# Designing a minibinder against a Cysteiniphilum RelE/StbE toxin

The target is a type II toxin-antitoxin system mRNA interferase toxin of the RelE/StbE family, from Cysteiniphilum.

Target sequence: MRYIIELTPSVQKQIKVLPKQVVLKLRTWVMQVESLGMRRVMQIKGYHDEPLQGNRKGQRSIRLNKAYRAFYRKLPNGEVEVIEVFEINKHKY

Starting binder: SEEDKEEIEIALDILKELAGDNYPAFLKYAKKYIKENLSGNSAESIVKMLIMAYIKFIKKLESQ

Every structure and binding effect described here is a computational prediction, not a measurement.

## Where binder helices 1 and 3 meet the target

Do the edits I51V and K59M make this binder stickier to the target? No, it is predicted to be far less sticky. In the starting design, I51 rests against target T28 and M31, and K59 against target L36. The variant cannot be placed reliably on the target, so contacts cannot explain the loss. The start remains the parent, the best design so far, on which the next step builds.

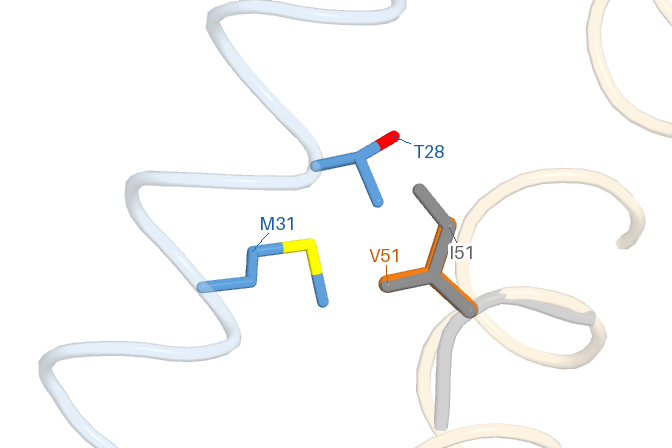
I51V beside target T28 and M31, with the old side chain gray, the new one orange and target residues blue. These views use one predicted model apiece and draw its polar contacts as dashes; the description keeps to bonds found in a majority of the models.

What happens to binding if we go with E17R? Predicted binding gets much weaker. The parent's E17 forms a salt bridge with target K25. Arginine may turn that attraction into repulsion, though there is no dependable model of this complex to confirm it.

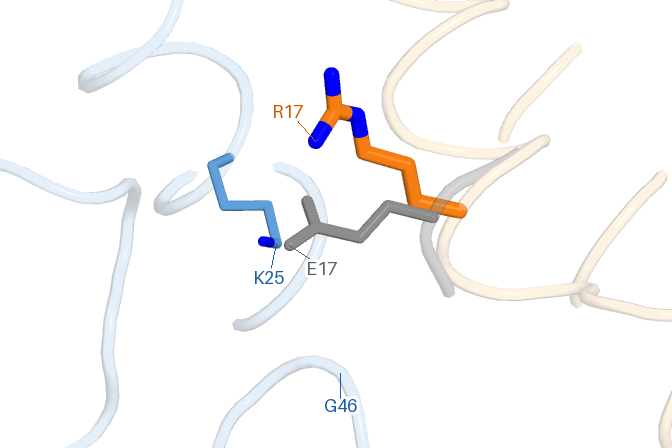
E17R beside target K25 and G46.

Does binding drop when E17R comes with K59Y? Yes, it is expected to drop sharply. The edits replace the binder's partners for target K25 and L36, and again no clear binding arrangement emerges. Tyrosine does not rescue the charge reversal.

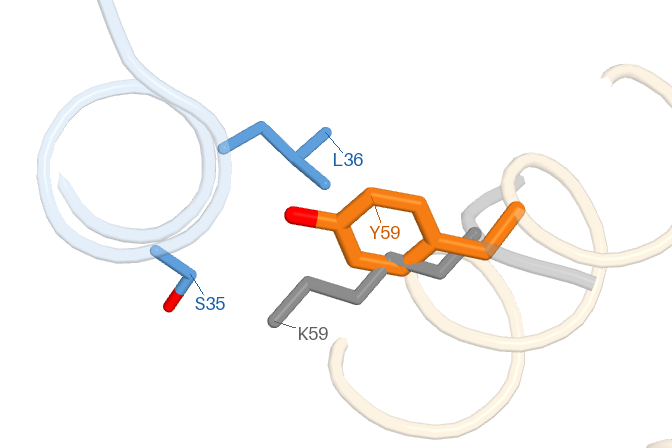
K59Y beside target S35 and L36.

Could L15I, L18Y and E62D weaken the interaction? Yes, the prediction is much weaker. In the parent, L15 grazes target T28, L18 lies against target I44, G46 and Y47, and E62 pairs with target R40. Tyrosine might be too bulky at position 18, but the variant's placement is uncertain and no edit can be singled out.

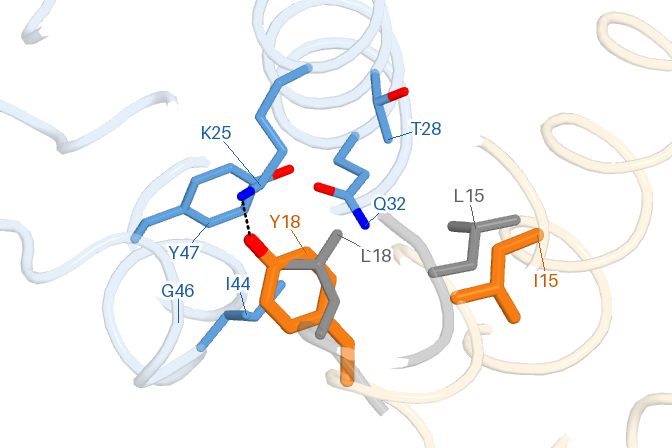
L18Y and L15I among target T28, I44, G46 and Y47.

Tighter or looser binding after L18Q? Much tighter, by prediction. Glutamine keeps leucine's contact with target I44 and adds hydrogen bonds to target Q32 and Y47. Its amide probably suits this spot because it satisfies polar groups that leucine cannot.

Elsewhere, binder E6 gains a salt bridge with target K20, and binder I14 trades target Q21 for T28. Binder E17 loses its bridge to target K25, and binder Y54 eases off target Q32. L18Q is carried forward in the new parent.

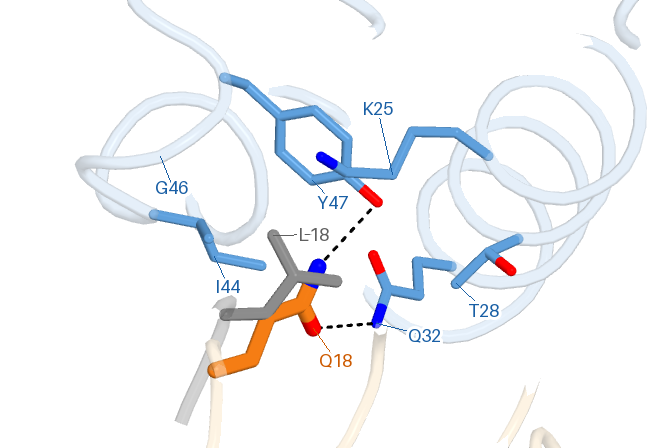
L18Q among target Q32, I44 and Y47.

Where does the Y54S, I55H and K59L variant belong: stronger binder, weaker binder or no change? A much weaker binder, as modelled. On helix 3, histidine keeps I55's contact with target L36 but exchanges target Q32 and S35 for R40. L59 lacks lysine's hydrogen bond to the target S35 backbone and its contact with L36, while S54 loses a faint touch on target Q32. The whole binder shifts, suggesting that this stretch helps seat it.

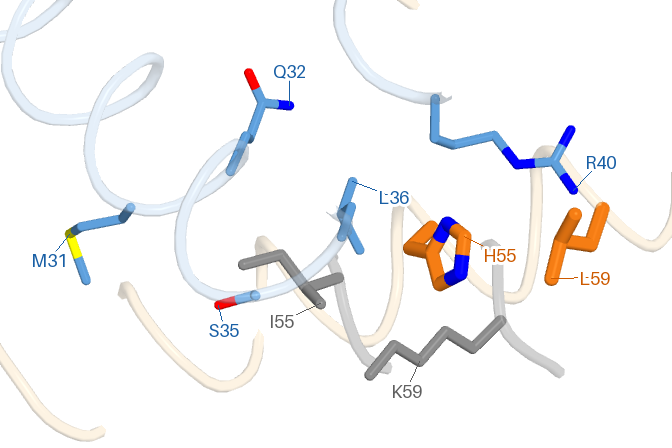
I55H and K59L near target Q32, S35, L36 and R40.

## The target helix from K20 to T28

Does I14M make the binder stickier? No, it is computed to be less sticky. Methionine meets target L24, K25 and T28 just as isoleucine does, although binder E6 loses its bridge to target K20. The local contacts do not explain the result; the stiffer, branched isoleucine may simply fit better.

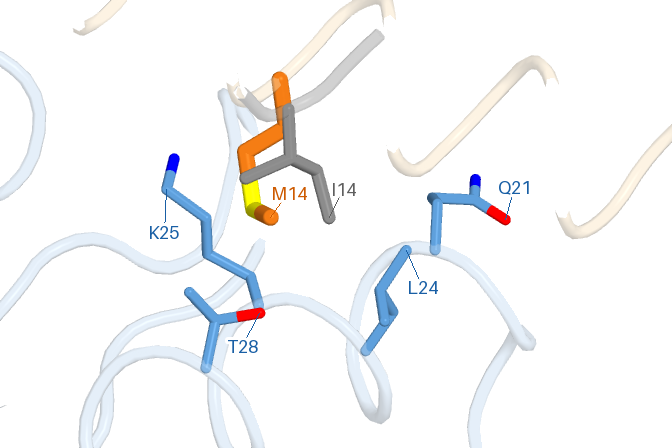
I14M among target L24, K25 and T28.

What happens if we go with E3D and F26Y? Predicted binding improves. E3 only brushes target K20, whereas the shorter aspartate forms a salt bridge with it. Position 26, on binder helix 2, has no lasting target contact before or after. The bridge is the visible explanation, though an effect of tyrosine on the binder's fold cannot be excluded. Both edits join the parent.

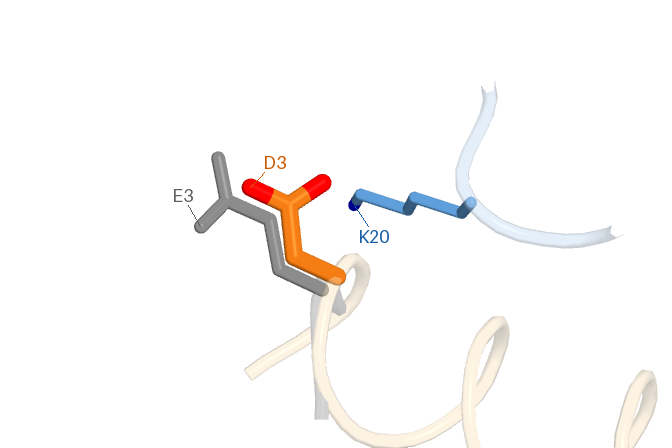
E3D beside target K20.

Does binding drop with D3E, V47I and K60I? Yes, it drops in the prediction. Binder I47 settles against target L24, which valine hardly reaches, and position 60 stays off the target. However, binder positions 3 and 6 lose their bridges to target K20, while binder E7 leaves target L24 to pair with K20 instead. This fits a preference for aspartate at position 3 without isolating it.

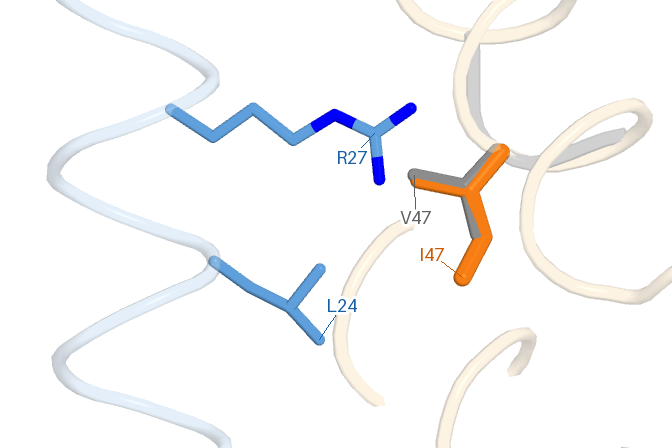
V47I beside target L24 and R27.

## Along the target from L24 to R40

Could M52Y and K59Y weaken the interaction? Yes, they are predicted to weaken it. Y59 preserves the hydrogen bond to the target S35 backbone and the contact with target L36. Y52, however, only skims target M31, where methionine sits snugly. A rigid ring may adapt less well there, though either edit could contribute.

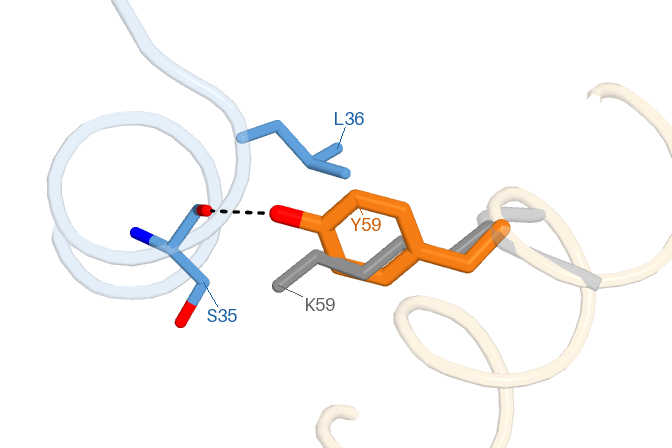
K59Y next to target S35 and L36.

Tighter or looser after A11V, E44D and E62D? Tighter, as computed. Valine presses against target L24, which alanine scarcely reaches, and D44 turns a marginal contact with target R27 into a salt bridge. D62 retains glutamate's packing and bridge with target R40, and binder Q18 now also leans on target Y47. Added nonpolar contact and charge pairing are both plausible causes. All three edits are carried forward.

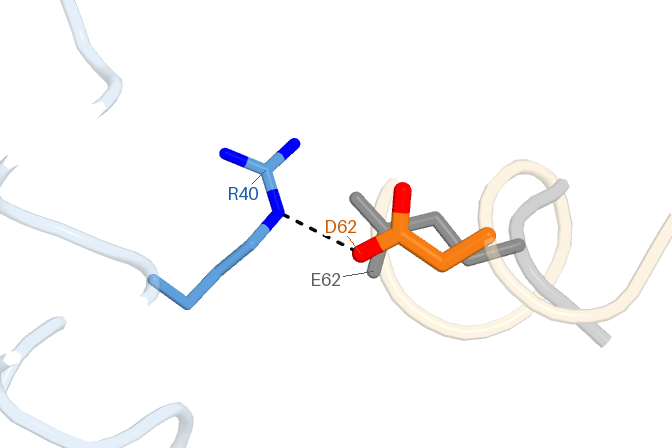
E62D beside target R40.

## The middle of the interface and its flanks

Stronger binder, weaker binder or no change: which bin takes I10V, I14V and Q18A? Weaker, by a wide predicted margin. Both valines lose target L24, although V14 picks up target T28 and Y47. Alanine still touches target I44 but cannot make glutamine's hydrogen bonds to target Q32 and Y47. Binder D3 and E6 also yield target K20 to E7. Trimming these side chains seems to cost helix 1 both nonpolar and polar anchoring.

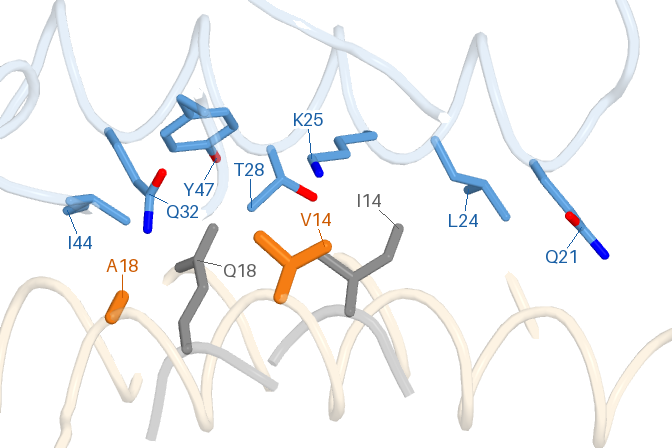
I14V and Q18A among target L24, T28, Q32, I44 and Y47.

Do I14Q, I51Q and Y54T make the binder stickier? No, it is expected to be far less sticky. Q14 gains a hydrogen bond to the target Q21 backbone but leaves target L24. Q51 swaps packing against target T28 for a hydrogen bond, and position 54 still only grazes target Q32. Burying an amide means stripping away its water, and here the new bonds probably fail to repay that cost and the lost packing.

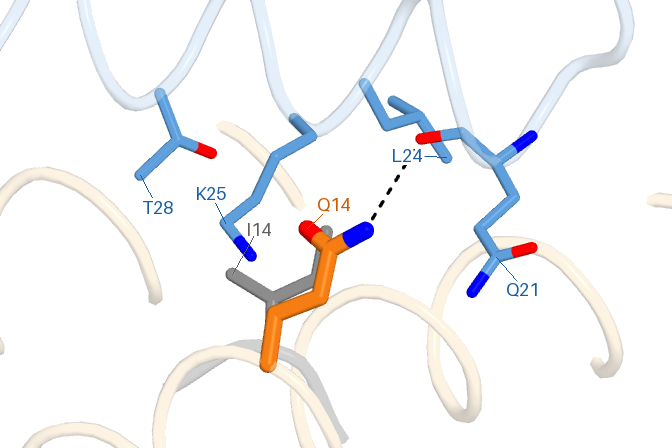
I14Q among target Q21, L24 and K25.

What happens to binding with E6L, V47F and I55L? It gets much weaker in the prediction. In the parent, E6 pairs with target K20, V47 lies at the edge of target L24 and R27, and I55 nestles among target M31, Q32, S35 and L36. The variant has no trustworthy bound structure, so lost charge, crowding by phenylalanine and altered branching all remain possible causes.

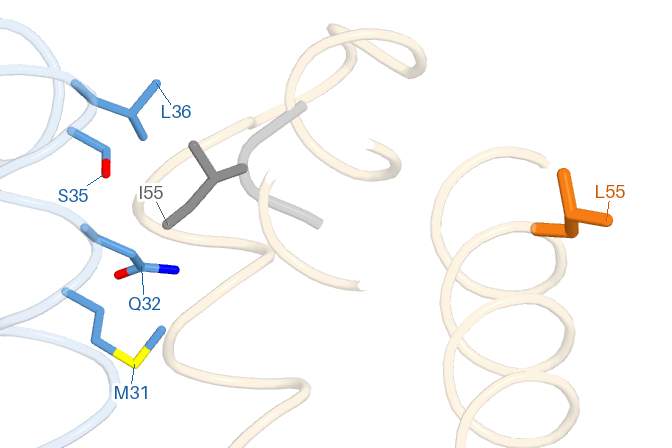
I55L near target M31, Q32, S35 and L36, with the variant laid onto the parent's pose.

Does binding drop in the E17K and D44E variant? No, predicted binding holds about steady, and the parent is kept. Position 17 gives up a faint contact with target K25, and position 44 loses its bridge to target R27, which therefore looks dispensable. E17 no longer bridges to target K25 in this parent, which may be why a positive charge is tolerated here, unlike E17R in the starting design.

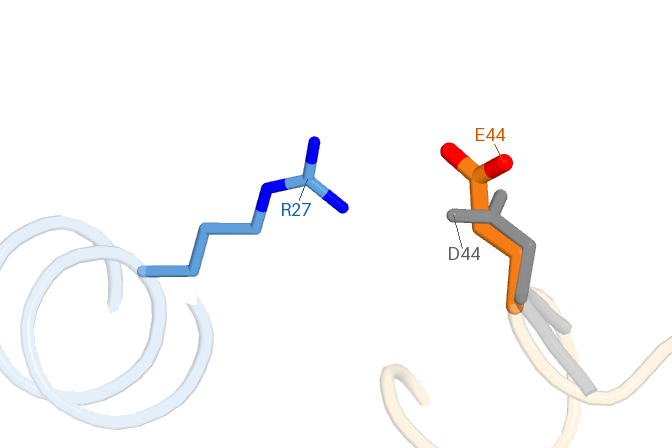
D44E beside target R27.

Could I14L, I55L and K59Y weaken the interaction? Yes, they are predicted to weaken it greatly. L14 trades target L24 for T28, and L55 loses target M31. Y59 reaches target R40 but drops the hydrogen bond to the target S35 backbone, and binder I58 comes away from target L36. Leucine matches isoleucine in size, so branching may matter, although the tyrosine clouds the comparison.

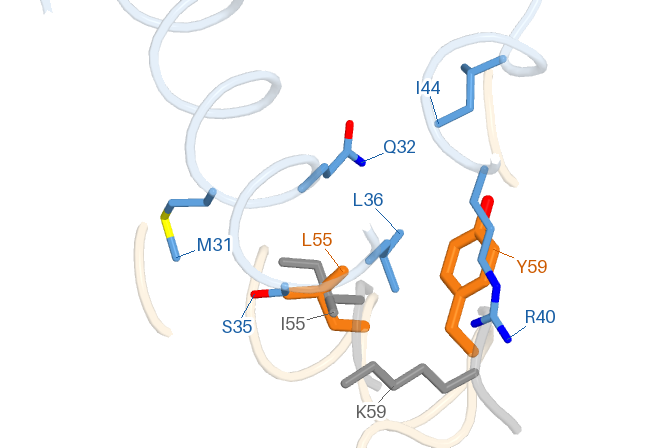
I55L and K59Y near target M31, S35, L36 and R40.

## Nonpolar contacts and the charged ends

Tighter or looser after V11I and D62P? Looser, as modelled. Although larger than valine, I11 makes only glancing contact with target L24 and T28. Proline gives up the packing and salt bridge with target R40, and may also disturb the end of helix 3. Either edit could account for the decline.

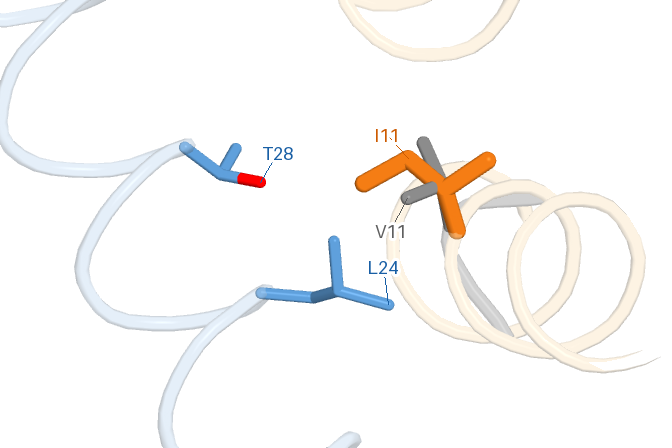
V11I beside target L24 and T28.

Do D3G, I51A and I55L give a stronger binder, a weaker binder or no change? A far weaker binder is predicted. Glycine forfeits the bridge to target K20, alanine keeps target M31 but loses T28, and L55 again misses target M31. Every variant containing I55L fares much worse, which makes it suspect, but it never appears alone.

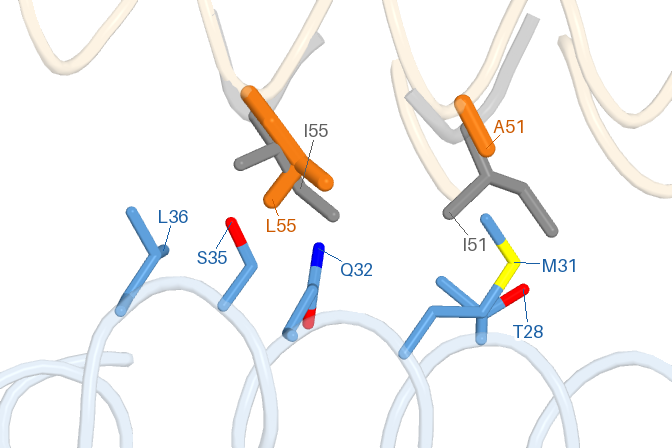
I55L and I51A among target T28, M31, Q32 and L36.

Does D62R make the binder stickier? No, it is computed to be less sticky. Arginine still lies against target R40, but the salt bridge gives way to neighboring positive charges. Binder Q18 also loses its packing against target Y47. With only this edit made, the likeliest reading is that position 62 benefits from a charge opposite to its partner's.

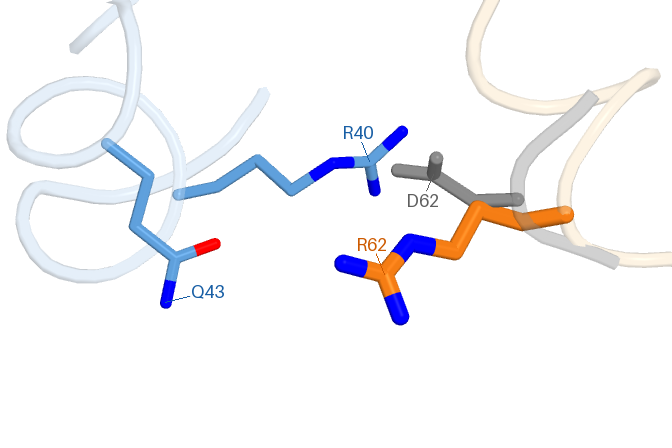
D62R beside target R40 and Q43.

## The whole interface

The best design overall carries E3D, A11V, L18Q, F26Y, E44D and E62D. It is predicted to bind far better than the start, and its interface is modelled with confidence.

Its sequence: SEDDKEEIEIVLDILKEQAGDNYPAYLKYAKKYIKENLSGNSADSIVKMLIMAYIKFIKKLDSQ

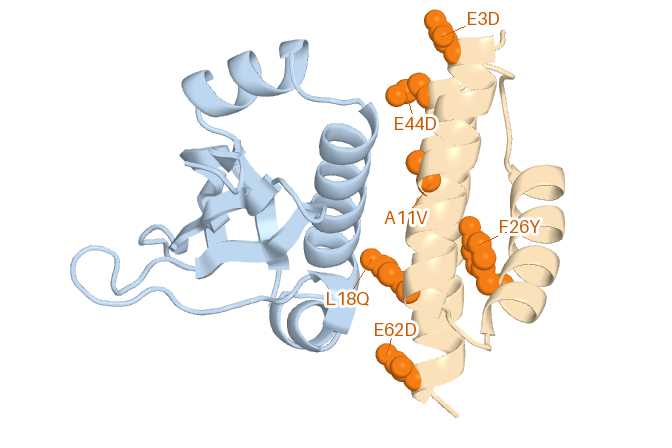
The whole complex, with the target pale blue, the binder pale orange and side chains that differ from the start shown as orange spheres.

What does this target want from a binder? The predictions favor a center of branched, nonpolar side chains. On helix 1, I10, V11 and I14 gather around target L24. On helix 3, I51 covers target T28 and M31, I55 spans target M31, Q32, S35 and L36, and I58 adds to the contact with target L36.

Polar groups are favored in particular places. Glutamine at binder position 18, bonded to target Q32 and Y47, gives the clearest gain from a single edit, and binder K59 holds the target S35 backbone. Acidic residues suit the two ends, with D3 and E6 facing target K20 and D62 facing target R40. The bridge from binder D44 to target R27 appears optional.

The predictions argue against methionine at binder position 14 and arginine at 62. They also disfavor shrinking the central isoleucines, changing their branching or making them polar, even when a hydrogen bond is gained, although that evidence comes from combined edits.